Engineer: The target is a P4Ha_N domain-containing protein from Rhabditida, possibly just one domain of it: MIITVDKPLVQEDLTGAAIGLLRLQDTYRLDTKDLADGRIYNDQGNYTFTAGDCFEVGKAAYHDGDYYHTIMWMEEAKRRLEEEEVPTASISEILEYLSFSLYKQGNLKHALKFVEELYRIG

The starting nanobody, numbered sequentially along its chain, is: QVKLQESGGGLVQPGGSLRLSCASSVPISSLNIMGWYRQAPGKQRELVAGILVNGKTDYADSVKGRFTISRDDAKNTVFLQMNSLTTEDTAVYYCNAISFRGLGIRQYWGQGTQVTVSS

Predicted starting complex, target first:
């Protein structure tokens, strides 16, 4: 689906697109990194997600109660943030979502890892 | 306001055992994650062991098989049983609790208890 607009999307449009992407990802078991790189199956699109774009997808998953995809997209956001010269997302917010979502999944080891990381940057 | 009080530290010979206790001023069932950290002189603080409300645990590789974390909800207390101690276990041991308020994270720390493993 290709959407061509001359003005920036509003937050509600971004959330709707993110929910749609998450449903597609879940239905076809698509890899998070591939989707963030603009790949669906073997097709390469012309769009690559920023850390901020990944963060918005992760946030939409979180508000839908989908902690599994929250973690996947927040980890991708974190990875891409490390490569950005001008940050498009907040590392502290990413870590908050990761810590809580991993705790909700019962992943004590990784929840504590990200809480520790958040504490060190504070 | 959550207060944590450690006890049970002290001097012990290599190969010996100690049991640390962490008493909480609130029900530990209301604290999402509890654990023990340690800091040796000149080193960064490191996680030793953690425990969830449901009893699931995690351990640093350096203490697996020697240390056991446990909880007693009726006594509002978390324990660390430390066996087969070596001089490398010498550190100040801190009790820690983590509480989530939505996405907000609150941490609570005890004052620490010294464990010294020496001949």
């Amino acid at each position: 689906m290709i959407i061509t607009v001359d003005k920036p999307l509003v937050q509600e449009d971004l959330t709707g697109a993110a929910i749609g992407l998450l449903r597609l990802q879940d239905t076809y078991r698509l890899d998070t990194k591939d989707l963030a790189d603009g790949r669906i199956y073997n097709d390469q699109g012309n769009y690559t997600f920023t850390a901020g774009d990944c963060f918005e997808v992760g946030k939409a998953a979180y508000h839908d109660g989908d902690y599994y995809h929250t973690i996947m997209w927040m980890e991708e956001a974190k990875r891409r943030l490390e490569e950005e010269e001008v940050p498009t997302a907040s590392i502290s917010e990413i870590l908050e979502y990761l810590s809580f979502s991993l705790y909700k999944q019962g992943n004590l080891k990784h929840a504590l890892k990200f809480v520790e990381e958040l504490y060190r940057i504070g | 306001q959550v207060k944590l009080q450690e006890s049970g530290g002290g001097l012990v010979q290599p190969g010996g055992s100690l049991r640390l206790s962490c008493a909480s001023s609130v029900p530990i069932s209301s604290l999402n994650i509890m654990g023990w950290y340690r800091q040796a002189p000149g080193k960064q603080r490191e996680l030793v062991a953690g425990i969830l409300v449901n009893g699931k645990t995690d351990y640093a590789d350096s203490v697996k098989g020697r240390f056991t974390i446990s909880r007693d909800d009726a006594k509002n207390t978390v324990f660390l049983q430390m066996n087969s101690l070596t001089t490398e276990d010498t550190a100040v041991y801190y009790c820690n609790a983590i509480s989530f308020r939505g996405l907000g994270i609150r941490q609570y720390w005890g004052q620490g208890t010294q464990v010294t493993v020496s001949s």

Analyst: Every structure and outcome here is a model's prediction, plausible but not confirmed by measurement.

Engineer: What happens with G50Q in CDR2 and I105G in CDR3?

Analyst: Predicted binding is much weaker, and the model cannot place the binder reliably. Its Gly50 originally grazes the target's Leu108 and Leu112, while its Ile105 rests on the target's Val115. Glutamine may crowd the first site and glycine may empty the second, but their effects cannot be separated.

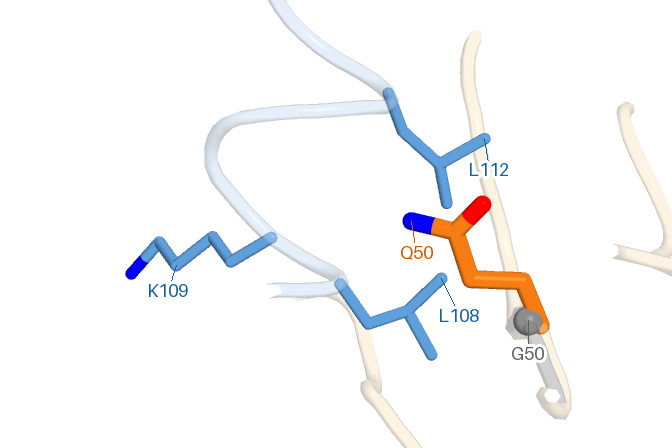
G50Q, overlaid on the earlier pose near the target's Leu108, Lys109 and Leu112, with the old side chain gray, the new one orange and target residues blue. Here and below, any dashes link polar atoms that lie close in one sampled model; some don't hold up in repeat predictions, and the text doesn't count them.

Engineer: How about D58Q in CDR2 with F100K in CDR3?

Analyst: The pair is predicted to diminish binding sharply, leaving no dependable pose. In the current lead, Asp58 lies against the target's Leu108 and Lys109, and the binder's Phe100 meets the target's Ser99, Phe100 and Tyr103. Trading an aromatic ring for a charge on that largely aromatic patch is a plausible cause.

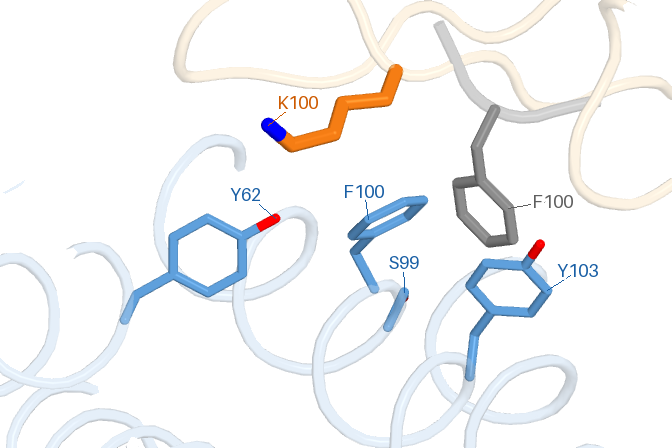
F100K beside the target's Tyr62, Ser99, Phe100 and Tyr103.

Engineer: And N32F in CDR1 with G102M in CDR3?

Analyst: These are expected to hurt badly, and the binder's placement becomes uncertain. Its Asn32 normally leans on the target's Tyr103 and hydrogen-bonds to it, a bond phenylalanine's side chain cannot make. Its Gly102 only brushes the target's Phe100, and methionine there might obstruct the loop.

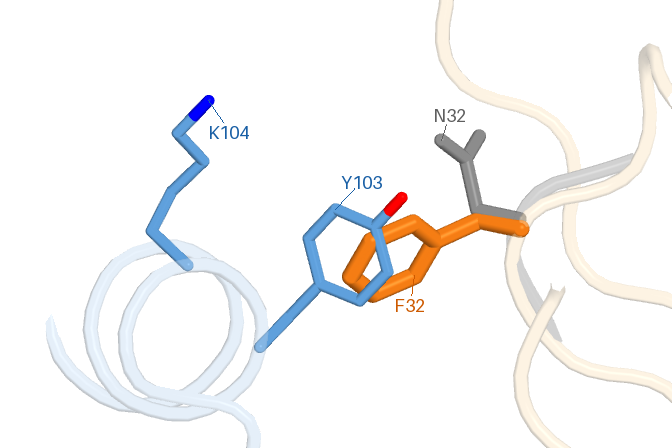
N32F, overlaid on the earlier pose, with the target's Tyr103 and Lys104.

Engineer: What about D58E with L103F in CDR3?

Analyst: Predicted binding is greatly reduced. The binder's Glu58 keeps aspartate's contacts with the target's Leu108 and Lys109. Its Leu103, however, nestles among the target's Tyr62, Glu96, Tyr97 and Phe100, where phenylalanine finds no lasting contact. The binder's Ile105 picks up the target's Glu96, but the ring seems to fit poorly.

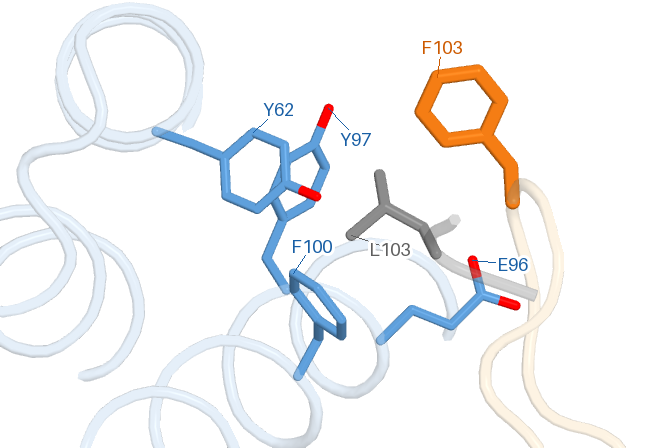
L103F with the target's Tyr62, Glu96, Tyr97 and Phe100.

Engineer: What do L52V in CDR2 and Q107F in CDR3 do?

Analyst: Predicted binding is essentially unchanged. Like leucine, the binder's Val52 sits against the target's Tyr103 and Leu108. Its Phe107 presses on the target's Val115 and Tyr119, which glutamine only skims. New links also join the binder's Asp58, Ile105 and Trp109 to the target's Lys109, Leu118 and Tyr119, respectively. The contacts do not explain the lack of gain.

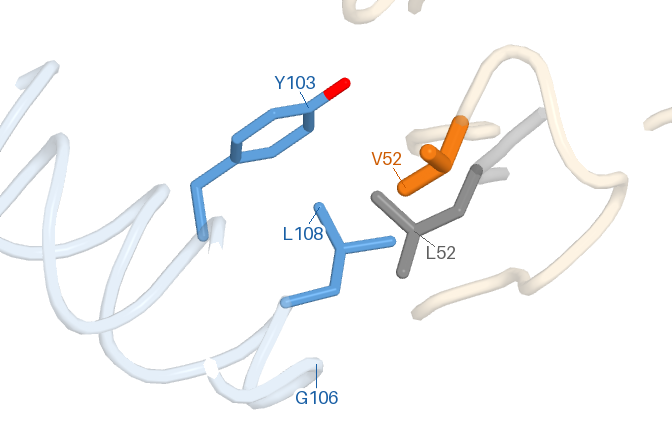
L52V near the target's Tyr103, Gly106 and Leu108.

Engineer: Suppose the swaps are N32V and Q107N.

Analyst: Predicted binding is far weaker, with no trustworthy pose. Valine cannot reproduce the side-chain hydrogen bond from the binder's Asn32 to the target's Tyr103. The binder's Gln107 has only faint contact with the target's Val115 and Tyr119 to lose, so I suspect Val32 more, though neither swap is isolated.

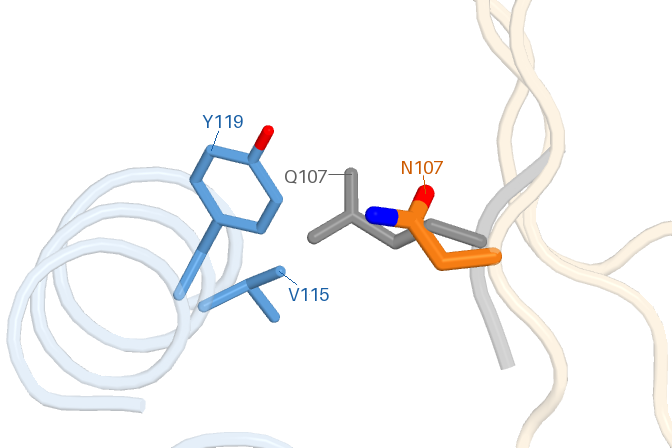
Q107N, overlaid on the earlier pose, beside the target's Val115 and Tyr119.

Engineer: What if L52V comes with T57E, also in CDR2?

Analyst: Predicted binding stays about level, so the starting design remains the current lead. The binder's Val52 again holds the target's Tyr103 and Leu108, and its Glu57, like threonine, hardly reaches that leucine. Its Asp58 gains a salt bridge to the target's Lys109. A smaller hydrophobic residue appears tolerable at 52.

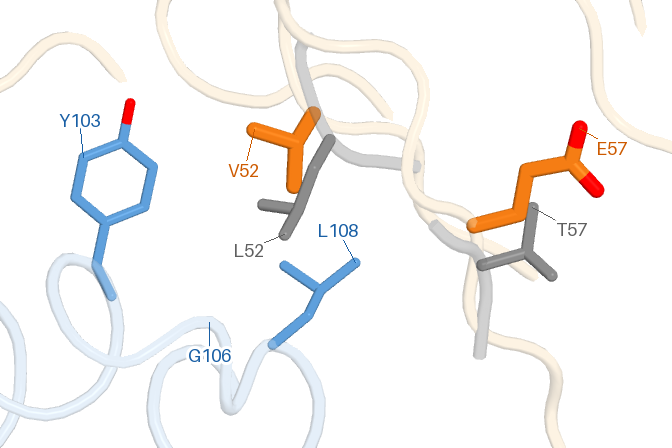
L52V and T57E with the target's Tyr103, Gly106 and Leu108.

Engineer: How does N32G fare with F100I?

Analyst: This variant is predicted to diminish binding severely, and the binder shifts position. Its residues 32 and 100 both leave the target's Tyr103: Gly32 ends up grazing the target's Val115, and Ile100 lies against the target's Tyr119. The binder's Ile105 also loses that valine. Together, the original asparagine and phenylalanine probably help fix the orientation.

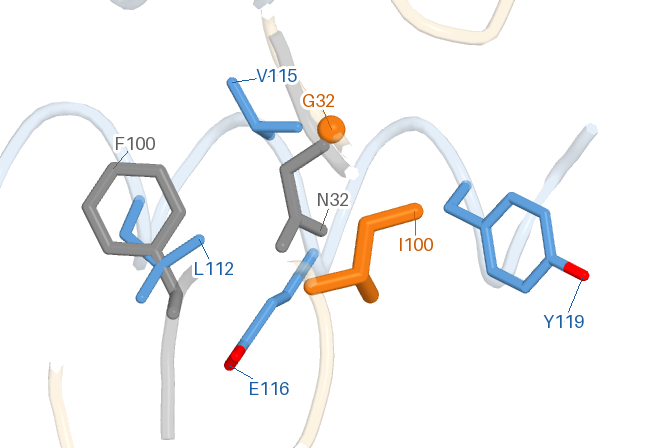
F100I and N32G, with the old binder overlaid on the new pose, near the target's Leu112, Val115, Glu116 and Tyr119.

Engineer: And I33F in CDR1 alongside L103F?

Analyst: They are expected to hurt considerably, and no convincing pose emerges. The binder's Ile33 normally fits against the target's Tyr103, Leu108 and Leu112, where a ring may be too bulky. Its Phe103 also featured in an earlier large drop, so Phe33 cannot be blamed separately.

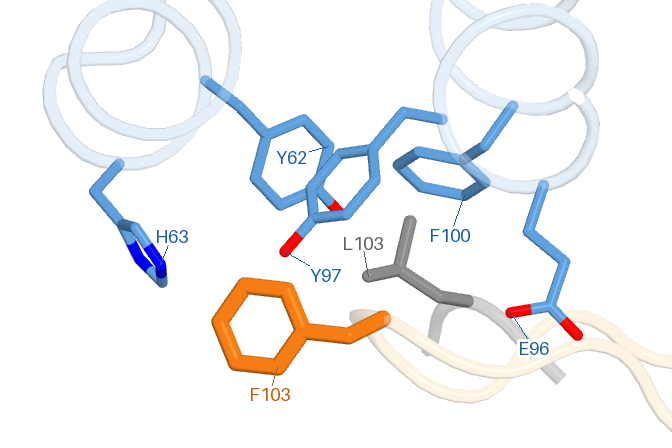
L103F beside the target's Tyr62, His63, Glu96, Tyr97 and Phe100.

Engineer: What comes of D58T with L103P?

Analyst: Predicted binding is improved, and this becomes the current lead. The binder's Thr58 retains the target's Leu108 and Lys109. Its Pro103 keeps the target's Tyr62, Glu96 and Tyr97 but gives up Phe100. Nearby, the binder's Ile105 moves from the target's Val115 to Glu96 and Leu118. Proline may hold the loop in a useful bend, though threonine could share the credit.

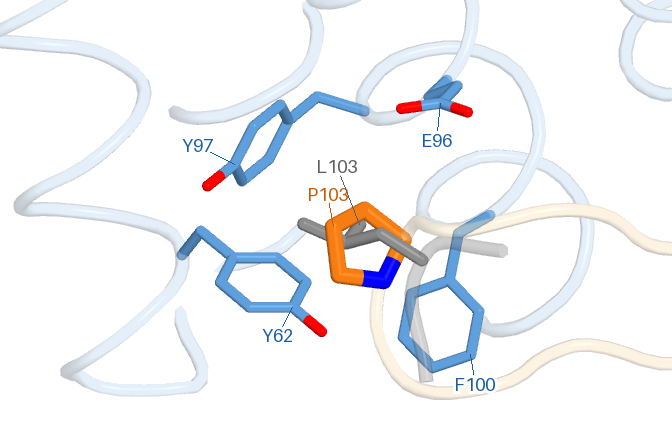
L103P with the target's Tyr62, Glu96, Tyr97 and Phe100.

Engineer: On that background, what about L52M with G104P in CDR3?

Analyst: Predicted binding is weaker. The binder's Met52 preserves contact with the target's Tyr103 and Leu108, and its Pro104, like glycine, only skims the target's Glu96. The binder's Ile105 gains a backbone hydrogen bond to that glutamate, but its Pro103 loses the target's Tyr62. Adjacent prolines may constrain the loop awkwardly.

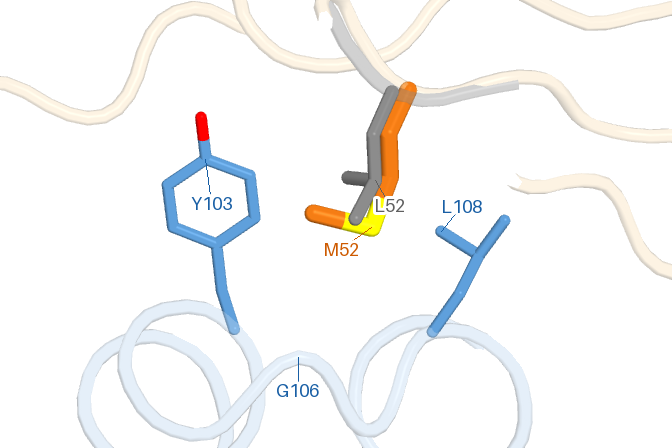
L52M near the target's Tyr103, Gly106 and Leu108.

Engineer: How about K56N in CDR2 with P103W?

Analyst: Predicted binding is sharply reduced. The binder's Lys56 hydrogen-bonds to the backbone of the target's Gly106, whereas asparagine merely brushes the target's Leu108. The binder's Trp103 loses the target's Tyr62 and Tyr97 and scarcely reaches Glu96, while its Ile105 lets go of the target's Leu118. Like phenylalanine, tryptophan looks too large for this site.

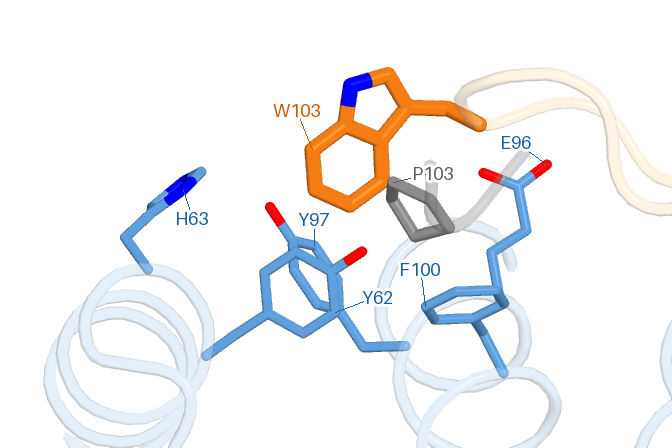
P103W with the target's Tyr62, His63, Glu96, Tyr97 and Phe100.

Engineer: What happens with G104R and I105P?

Analyst: They are predicted to boost binding, and both enter the current lead. Where glycine offers almost nothing, the binder's Arg104 lies along the target's Glu96 and forms a salt bridge with it. Its Pro105 keeps the target's Glu96 and Leu118 and adds Val115, although its framework Arg45 loses the target's Tyr119. Charge pairing and a stiffer loop may both contribute.

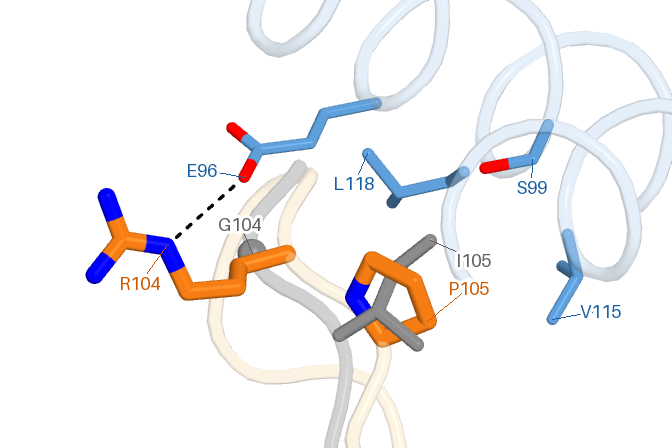
I105P and G104R with the target's Glu96, Ser99, Val115 and Leu118.

Engineer: And N32D together with K56N?

Analyst: Predicted binding hardly moves, so neither is kept. Aspartate resembles asparagine in shape, and the binder's Asp32 still touches and hydrogen-bonds to the target's Tyr103. Its Asn56 loses the bond to the target's Gly106, while its Asp61 gains a salt bridge to the target's Lys109. Lys56 thus looks dispensable here, which points toward tryptophan as the cause of the earlier drop.

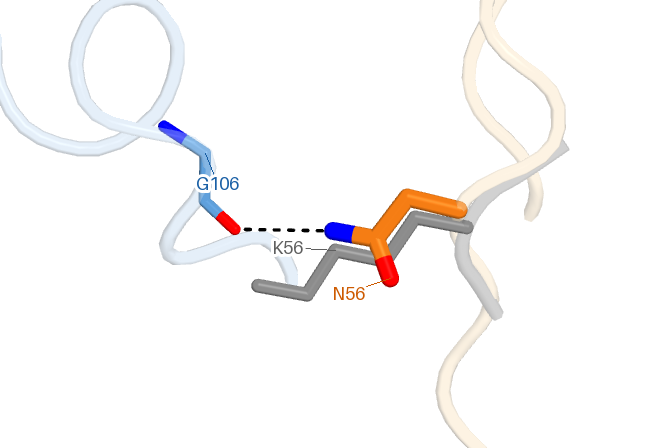
K56N beside the target's Gly106.

Engineer: What do L52Y and Q107K do?

Analyst: They are expected to hurt a great deal, despite added contacts. The binder's Tyr52 keeps leucine's partners, adds the target's Gly106 and hydrogen-bonds to the backbone of the target's Tyr103, Asn107 and Leu108. Its Lys107 keeps the target's Val115, adds packing and a backbone hydrogen bond with Tyr119, and forms a salt bridge with Glu116. The binder's Pro105 loses the target's Glu96, but that hardly explains so large a fall.

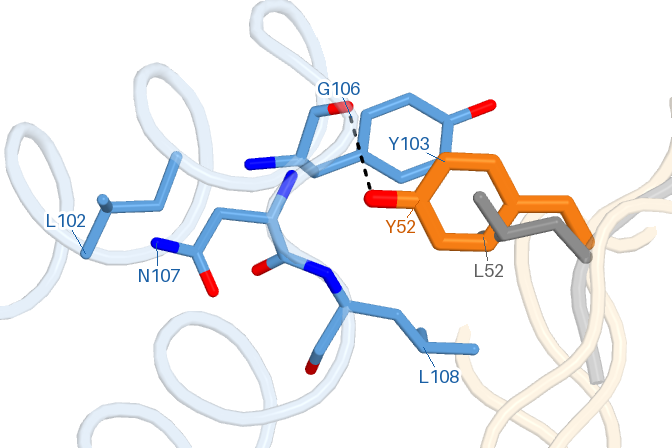
L52Y with the target's Leu102, Tyr103, Gly106, Asn107 and Leu108.

Engineer: What about R106V and Q107L in CDR3?

Analyst: Predicted binding is stronger, and the current lead takes both. The binder's Arg106 has no stable partner, while valine lightly touches the target's Tyr119. Its Leu107 extends glutamine's contact with the target's Val115 to Tyr119. In the framework, Tyr37 meets the target's Ile121, Gln44 meets the target's Gly122, and Arg45 forms a backbone-to-backbone hydrogen bond with that glycine. Hydrophobic side chains may suit this patch, though Phe107 brought no net gain in an earlier pairing.

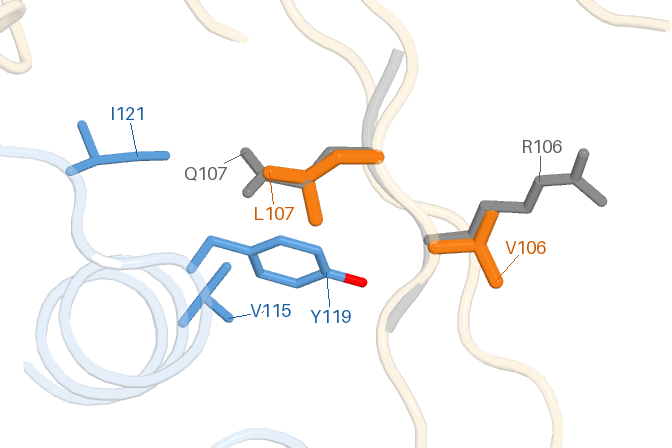
Q107L and R106V near the target's Val115, Tyr119 and Ile121.

Engineer: And I98L with P105I, both in CDR3?

Analyst: Predicted binding is greatly reduced. The binder's Leu98 still contacts the target's Val115, as isoleucine does. Its Ile105 keeps the target's Glu96 and a backbone hydrogen bond to Tyr119, but rests against that tyrosine instead of Val115 and Leu118. The binder's Arg104 also stops lying against the target's Glu96. Proline may organize this stretch, though Leu98 could contribute to the loss.

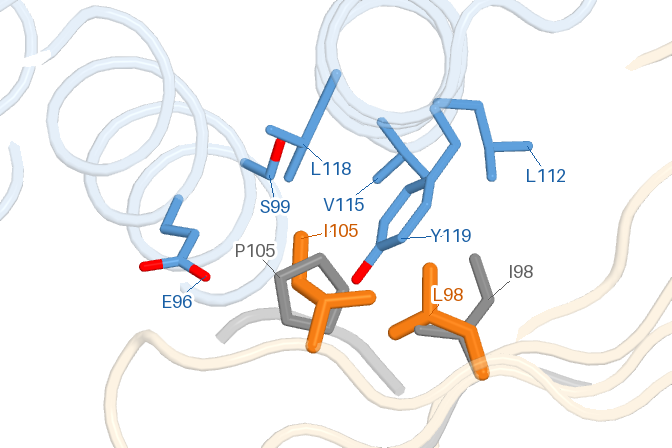
P105I and I98L with the target's Glu96, Ser99, Leu112, Val115, Leu118 and Tyr119.

Engineer: Which design comes out best overall?

Analyst: The one carrying D58T, L103P, G104R, I105P, R106V and Q107L. Its predicted binding is far stronger than the starting design's, and its interface is modelled with confidence: QVKLQESGGGLVQPGGSLRLSCASSVPISSLNIMGWYRQAPGKQRELVAGILVNGKTTYADSVKGRFTISRDDAKNTVFLQMNSLTTEDTAVYYCNAISFRGPRPVLYWGQGTQVTVSS

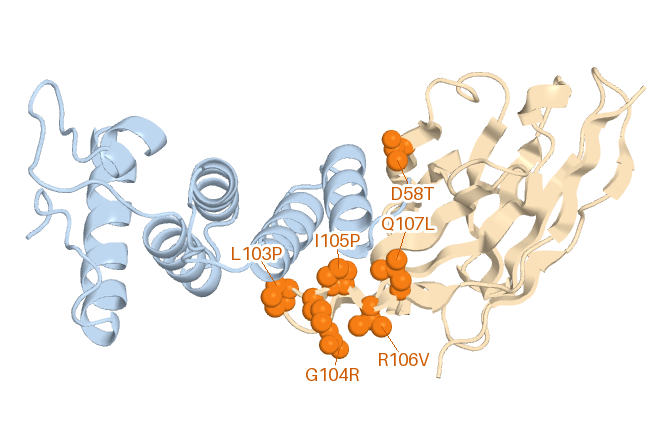
The final complex, with the target pale blue, the binder pale orange and the side chains that differ from the start as orange spheres.

Engineer: What does this target want from a binder?

Analyst: The predictions favor close, mostly hydrophobic contact with its helices. Around the target's Tyr103, Leu108 and Leu112, they favor a small hydrogen-bonding asparagine or aspartate at binder position 32, isoleucine at 33, leucine or valine at 52, and phenylalanine at 100.

In CDR3, they favor a compact Pro103 against the target's Tyr62 and Tyr97, and Arg104 beside the target's Glu96, although the final model shows packing there without the salt bridge. The binder's Ile98, Pro105 and Leu107 cover the hydrophobic patch formed by the target's Val115, Leu118 and Tyr119, while framework residues hold the target's Ile121 and Gly122.

They disfavor large aromatic rings at binder position 103, losing the hydrogen bond at 32, replacing Phe100 with lysine or isoleucine, and counting on extra polar contacts alone. Since the swaps all come in pairs, each single-position preference remains an inference.